# Mutating a nanobody against an Aminobacterium FeoA family protein

Target, the FeoA family protein (possibly one domain of it): MMPLSFVREGAVVKVENLAGGMSFRKRMAELGLLPGSVFTVLRTGGGPFLLKIGETRLALGQGVGNRIFVREI

Starting nanobody: EVQLVESGGGLVQAGGSLRLFCAASGFTYGTLVTAWLRQAPGKRREWVALIEGDGTKRYAKSVKDRFTISRDNAKNTVSLQMNSLKPEDTAIYFCAKGDIYRGKYYQSWGQGTQVTVSS

A model of the two together, with the target as the first chain:
Amino acid sequence: MMPLSFVREGAVVKVENLAGGMSFRKRMAELGLLPGSVFTVLRTGGGPFLLKIGETRLALGQGVGNRIFVREI
Amino acid sequence: EVQLVESGGGLVQAGGSLRLFCAASGFTYGTLVTAWLRQAPGKRREWVALIEGDGTKRYAKSVKDRFTISRDNAKNTVSLQMNSLKPEDTAIYFCAKGDIYRGKYYQSWGQGTQVTVSS
Repeated sequence: MMPLSFVREGAVVKVENLAGGMSFRKRMAELGLLPGSVFTVLRTGGGPFLLKIGETRLALGQGVGNRIFVREI
Repeated sequence: EVQLVESGGGLVQAGGSLRLFCAASGFTYGTLVTAWLRQAPGKRREWVALIEGDGTKRYAKSVKDRFTISRDNAKNTVSLQMNSLKPEDTAIYFCAKGDIYRGKYYQSWGQGTQVTVSS
């Protein structure tokens, strides 16, 4: 398990935990980022984190990557 | 370019303590996070502890209450105090840093320091 901030580009990961209050967890859930969610890390450098969840691409602000904990699968 | 150098690793008996240090050199930017991760033989790298730019600290459940992450701004170092060490804490420990410079995110990693806990 590691913070999204330190995951390598190209990794396929599963969300293990979200370290934040209810508001943060609700916002992540609305984006499809729940414990058990699987996504591909497309980009970490040079801008927002870019993720692929199914056929959807999602951009996350760099500051939230410390609160999304994942496991590489 | 930021360079990270870990130190303080070694061999210690179970129940003992070690303090690891992570010294950063090179450009100092807006630091989002500094973390310690570890990799045991035959296992994937796992997160141990982190400290955010605002001082917020978080720990993996396996090390909570035994390990303490600290930052010394005057020395540009982050340390990991490891108490009550167990054989399962045996791993290479890596320091990693996430920084923002001109809107771009940069990851930096040290080469690691070995910690071996004998039973």

All structures and binding outcomes here are computed predictions, and none came from an assay. Numbering runs sequentially along each chain, with no antibody scheme.

The site centred on target F6, a loop residue surrounded by binder V33, A35, A96, Q107 and W109. Target M1, M2, P3 and F69 formed a hydrophobic patch, while target S5, Q62 and N66 offered polar groups. Mutations always refer to the binder, and each design was built on the baseline, meaning the best design so far.

## 1. L50→S + A96→I

L50 in CDR2 rested against target P3 and F69, and A96 in CDR3 against target F6. Swapped into the starting nanobody, the pair severely impaired predicted binding and was dropped.

No reliable bound structure emerged. Serine may have removed useful hydrophobic surface, or isoleucine may have crowded target F6.

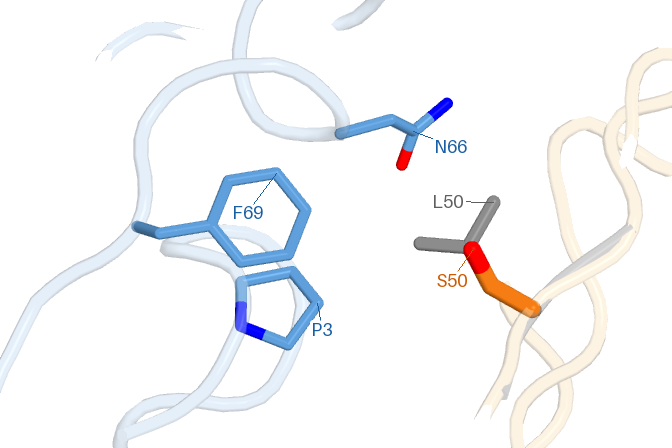
L50→S overlaid on the baseline pose near target P3, N66 and F69, with the old side chain gray, the new one orange and target residues blue. In every panel, a dashed line is a polar contact in that particular model; the text follows the consensus of the predictions, so the two can differ.

## 2. L32→I + R58→L

L32 in CDR1 touched target Q62, and R58 in CDR2 lay against target A19 and F69. The prediction placed this pair above the starting design, making it the baseline.

I32 still touched target Q62, while L58 kept only target F69. Elsewhere, binder E52 gained a salt bridge to target R67, and binder W47 lost contact with target M2. Leucine plausibly suited the aromatic surface while removing a positive charge near target R67, though neither mutation was tested alone.

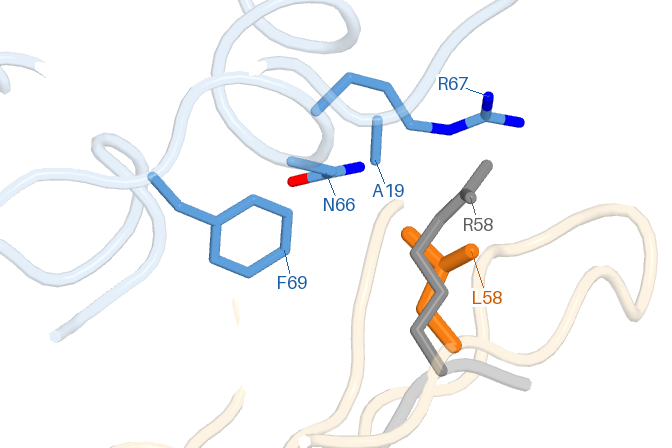
R58→L beside target A19, N66, R67 and F69.

## 3. G98→W + Q107→V

In CDR3, G98 grazed target F6, while Q107 leaned on that ring and hydrogen-bonded to the backbone of target S5 and V7. Carrying both mutations, the nanobody was predicted to be a far weaker binder, so the baseline stayed.

The variant could not be placed with confidence. Tryptophan may have been too bulky, and valine has no side-chain group able to replace glutamine's hydrogen bonds.

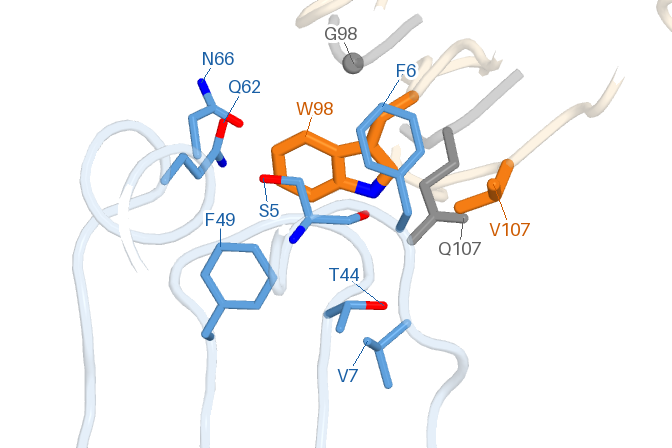
G98→W + Q107→V with target residues including S5, F6 and V7.

## 4. Y105→F + Q107→R

Y105 in CDR3 contacted target S5, F49 and Q62, hydrogen-bonded to the S5 backbone, and shared a backbone hydrogen bond with target G46. Q107 held target S5, F6 and V7. The model suggested that affinity remained about where it was, and the pair was not adopted.

Both hydrogen bonds to target S5 disappeared, but the other contacts survived and R107 gained a hydrogen bond to target T44. Binder E52 and L58 added packing against target R67 and A19, respectively. Gains and losses may have cancelled.

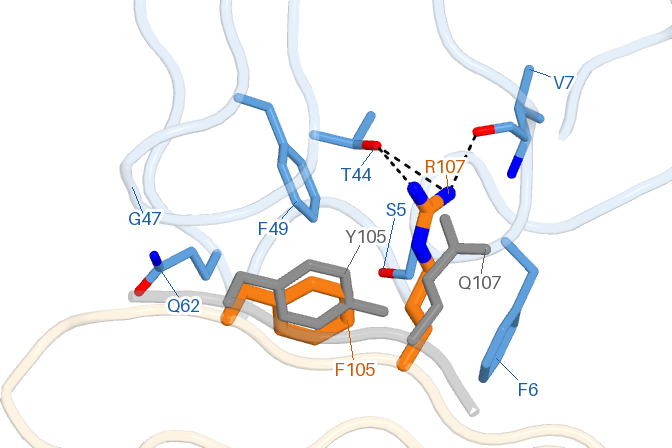
Y105→F + Q107→R among target S5, F6, V7, T44, F49 and Q62.

## 5. I32→Q + E52→D

I32 touched target Q62. E52 in CDR2 lay against target N66, hydrogen-bonded to it, and formed the salt bridge with target R67. With these mutations, the target was expected to be held much more weakly, and neither was kept.

Q32 traded the target Q62 contact for a backbone hydrogen bond to target N66. D52 kept the salt bridge but lost N66, suggesting that aspartate was too short to serve both partners. Position 32 may also have contributed.

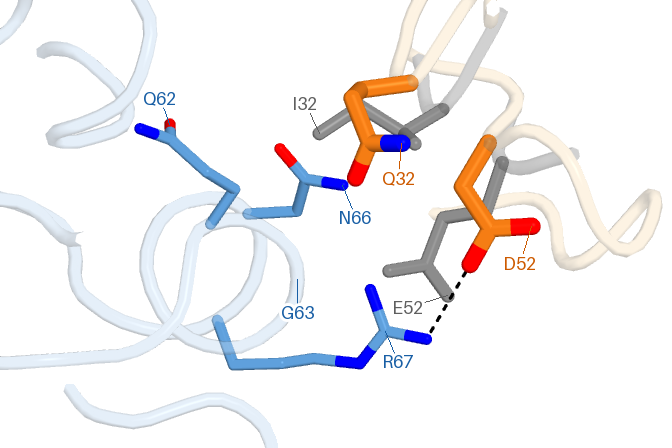
I32→Q + E52→D near target Q62, G63, N66 and R67.

## 6. E52→Q + Y105→F

E52 linked target N66 and R67, while Y105 engaged target S5, G46, F49 and Q62. This variant showed poorer predicted binding and was set aside.

Neutral Q52 kept target N66 but lost the salt bridge. F105 kept its packing without either hydrogen bond, and binder W47 regained target M2. Since Y105→F had been tolerated in design 4, the missing charge seemed the likelier cause, although R107 could have compensated there.

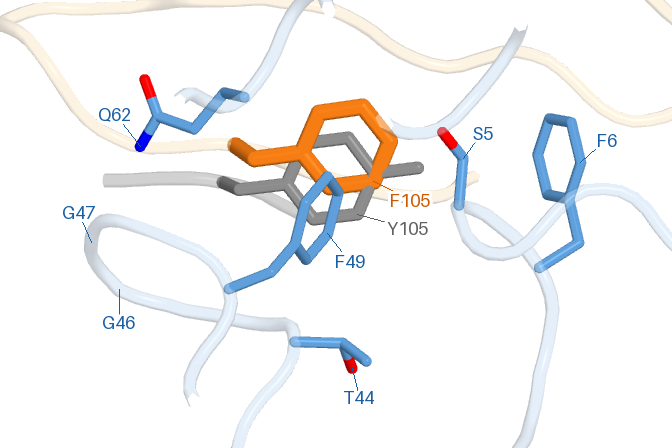
Y105→F with target residues including S5, G46, F49 and Q62.

## 7. A35→Y + Y105→V

A35 in CDR1 sat against target F6, and Y105 spanned target S5, F49 and Q62. Introduced into the baseline, these mutations sharply reduced computed binding and were discarded.

There was no dependable complex to inspect. Tyrosine might have overfilled the space beside target F6, while valine probably could not cover the surface that an aromatic ring had.

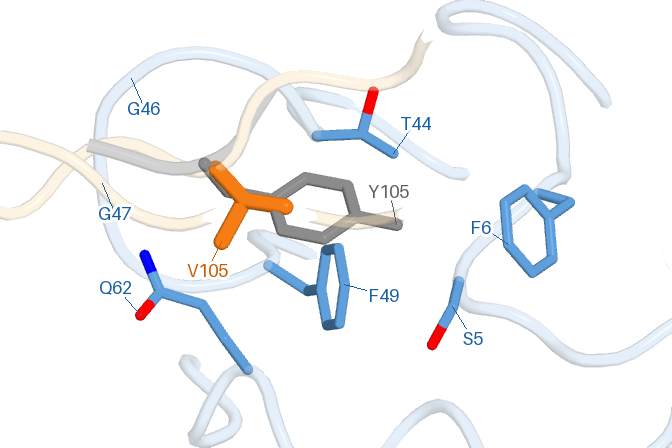
Y105→V overlaid on the baseline pose near target S5, G46, F49 and Q62.

## 8. V33→L + G103→K

V33 in CDR1 contacted target F6 and N66, while G103 in CDR3 only brushed target G47 and Q62. The calculation put the pair far below the baseline, which stood.

No convincing binding arrangement was found. Leucine's different branching may have fitted poorly, or the loop may have needed glycine's small size and backbone freedom.

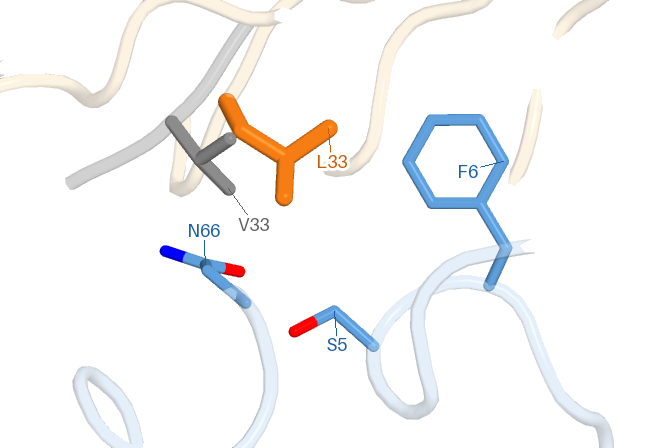
V33→L beside target S5, F6 and N66.

## 9. V33→I + I100→V

V33 lay against target F6 and N66, and I100 in CDR3 against target Q62. With this pair, the nanobody was modelled as a stronger binder and became the baseline.

I33 kept both contacts and also reached target P3, while V100 still touched target Q62. Binder L50 lost target P3, and binder W47 regained target M2. Isoleucine adds a carbon while preserving valine's β-branch, which may have filled the space better, but V100 could share the credit.

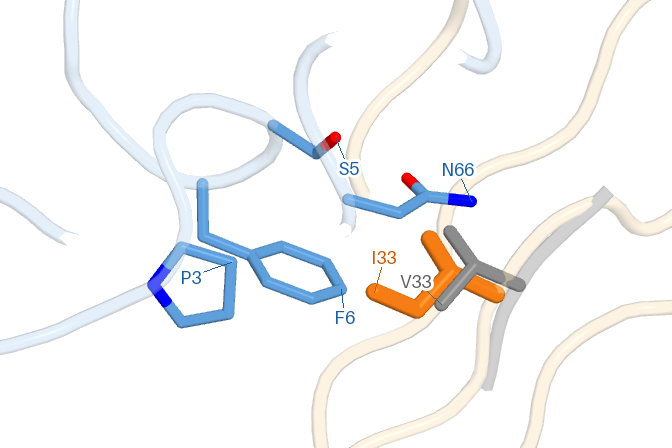
V33→I beside target P3, S5, F6 and N66.

## 10. T56→N + K104→E

T56 in CDR2 made marginal contact with target R67, and K104 in CDR3 rested on target G46. Modelling left affinity far lower than before, so the baseline was retained.

The binding mode was uncertain, and these modest contacts did not explain so large a loss. Charge reversal at position 104 was one possible cause.

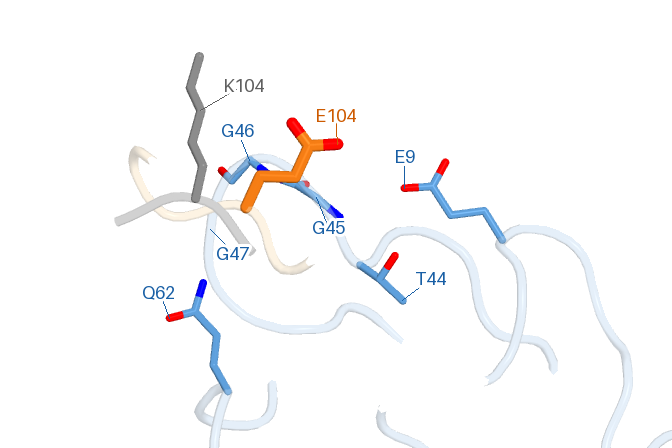
K104→E overlaid on the baseline pose near target E9, T44, G45, G46 and G47.

## 11. I32→L + E52→N

I32 touched target Q62 and made a backbone hydrogen bond to target N66. E52 bonded to target N66 and R67. Had these mutations been adopted, the predicted grip on the target would have been much weaker.

L32 reproduced isoleucine's contacts. N52 still hydrogen-bonded to target N66 and packed against it, but had no salt bridge. As in design 6, this pointed to the negative charge without isolating it.

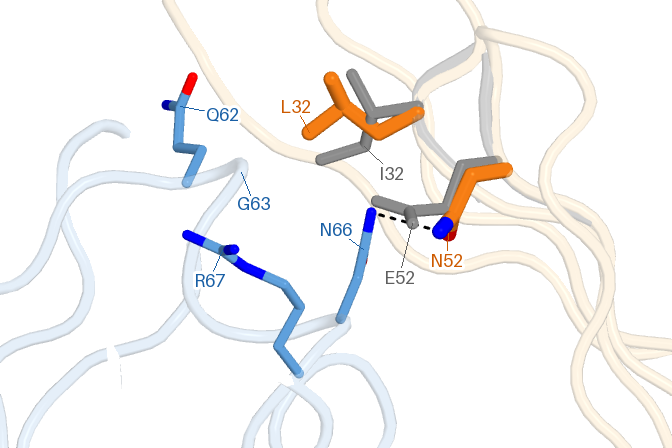
I32→L + E52→N near target Q62, G63, N66 and R67.

## 12. G30→R + V100→S

G30 in CDR1 had no consistent target contact, and V100 touched target Q62. The variant showed better computed binding and became the baseline.

S100 hydrogen-bonded to target Q62, which R30 only skimmed and binder I32 no longer leaned on. A small hydroxyl side chain plausibly suited that polar amide better than a hydrocarbon did, though an effect of R30 could not be excluded.

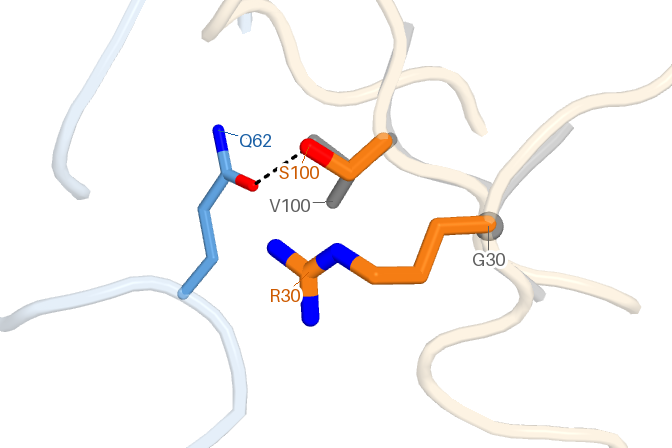
G30→R + V100→S around target Q62.

## 13. A96→L + G103→T

A96 touched target F6, and the G103 backbone hydrogen-bonded to target Q62. Placed in the baseline, the pair greatly weakened predicted binding and was not carried forward.

No trustworthy structure resulted. Leucine may have crowded target F6, and β-branched threonine may have distorted the loop at target Q62.

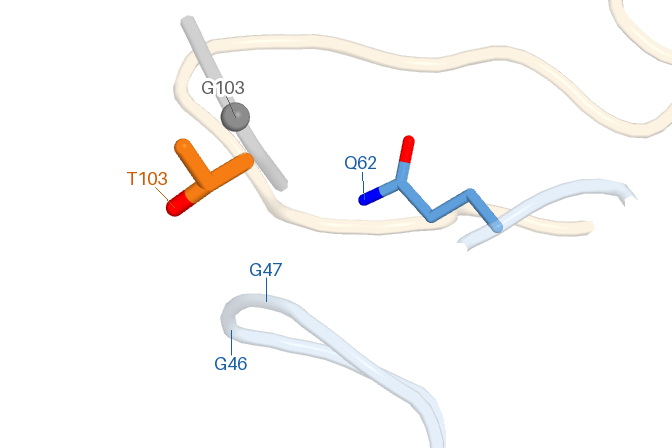
G103→T overlaid on the baseline pose near target G46, G47 and Q62.

## 14. A96→I + Y105→H

A96 bordered target F6, while Y105 contacted target S5, F49 and Q62 and bonded to the S5 backbone. The prediction ranked this design far beneath the baseline, and it was dropped.

Its contacts could not be reliably assigned. Extra bulk at position 96 was again a suspect, and histidine's smaller, more polar ring may have replaced tyrosine poorly.

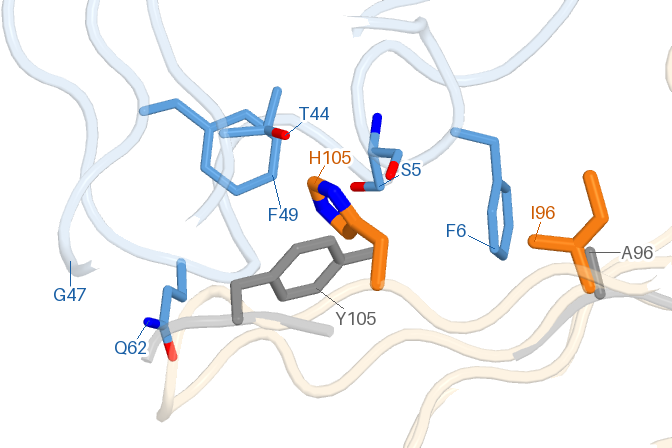
A96→I + Y105→H overlaid on the baseline pose near target S5, F6, F49 and Q62.

## 15. Y105→V + Q107→W

Y105 covered target S5, F49 and Q62, Q107 touched target F6, and both hydrogen-bonded to the target backbone. Bearing these mutations, the nanobody was expected to bind far more weakly, leaving the baseline in place.

The model settled on no clear complex. Valine removed the ring and hydroxyl, and tryptophan was probably a poor match for the backbone groups that glutamine had reached.

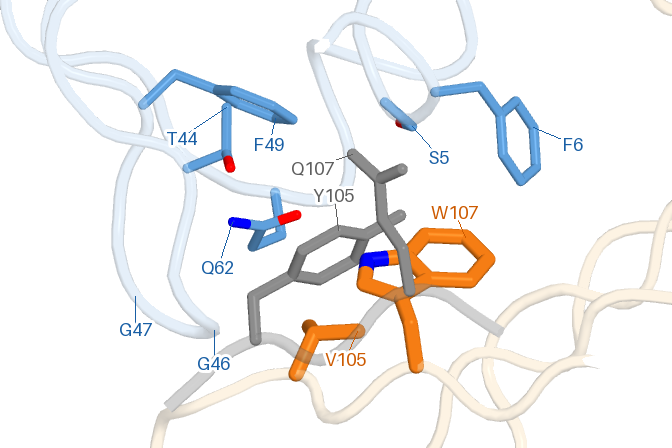
Y105→V + Q107→W among target S5, F6, T44, F49 and Q62.

## 16. A96→L + G103→L

A96 met target F6, and G103 bonded through its backbone to target Q62. The model indicated much lower affinity, and the pair was rejected.

With no credible bound structure, crowding at either small residue remained only an inference, consistent with the earlier enlargements at these positions.

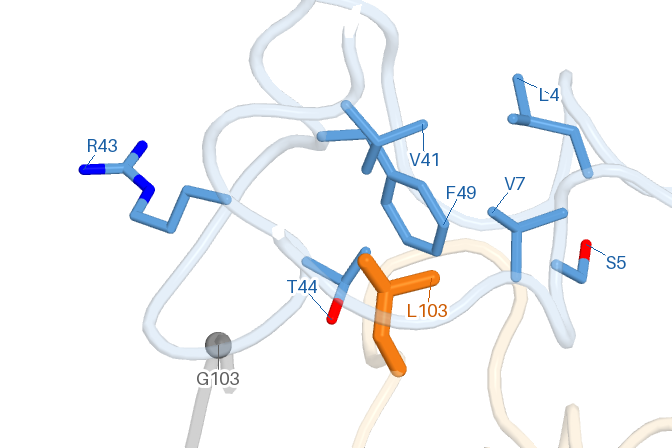
G103→L overlaid on the baseline pose, with target residues including S5, V7, T44 and F49.

## The best design and what the target favors

Design 12 was the best overall: EVQLVESGGGLVQAGGSLRLFCAASGFTYRTIITAWLRQAPGKRREWVALIEGDGTKLYAKSVKDRFTISRDNAKNTVSLQMNSLKPEDTAIYFCAKGDSYRGKYYQSWGQGTQVTVSS

It carried G30→R + L32→I + V33→I + R58→L + I100→S, the last by way of valine. Its interface was modelled with confidence, and its predicted binding was far better than the starting nanobody's.

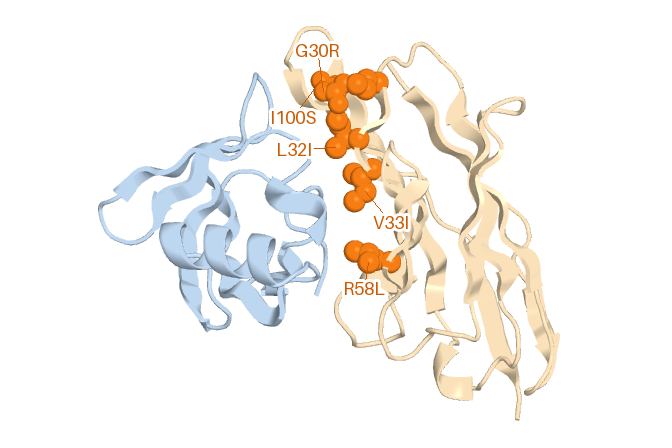
The final complex, with the target pale blue, the binder pale orange and side chains that differ from the start as orange spheres.

Because mutations came in pairs, preferences at single positions are inferences. Around target F6, the predictions favored a snug hydrophobic pocket of binder I33, W109 and the small A35 and A96. Binder L37, W47, L50 and L58 covered the adjoining patch of target M1, M2, P3 and F69 with nonpolar side chains.

At the polar edge, they favored glutamate at binder position 52, with the length to reach target N66 and the charge to pair with target R67. Target Q62 was well served by serine at binder position 100 and glycine at 103. Binder position 105 suited a six-membered aromatic ring against target F49, and position 107 a hydrogen-bond donor for the target backbone. Tyrosine with glutamine did about as well there as phenylalanine with arginine.

The predictions argued against enlarging binder positions 35, 96, 98 or 103, shortening or neutralizing E52, using valine or histidine at 105, and using valine or tryptophan at 107. Leucine at 33, serine at 50 and T56→N + K104→E also looked best avoided, though each appeared in only one design.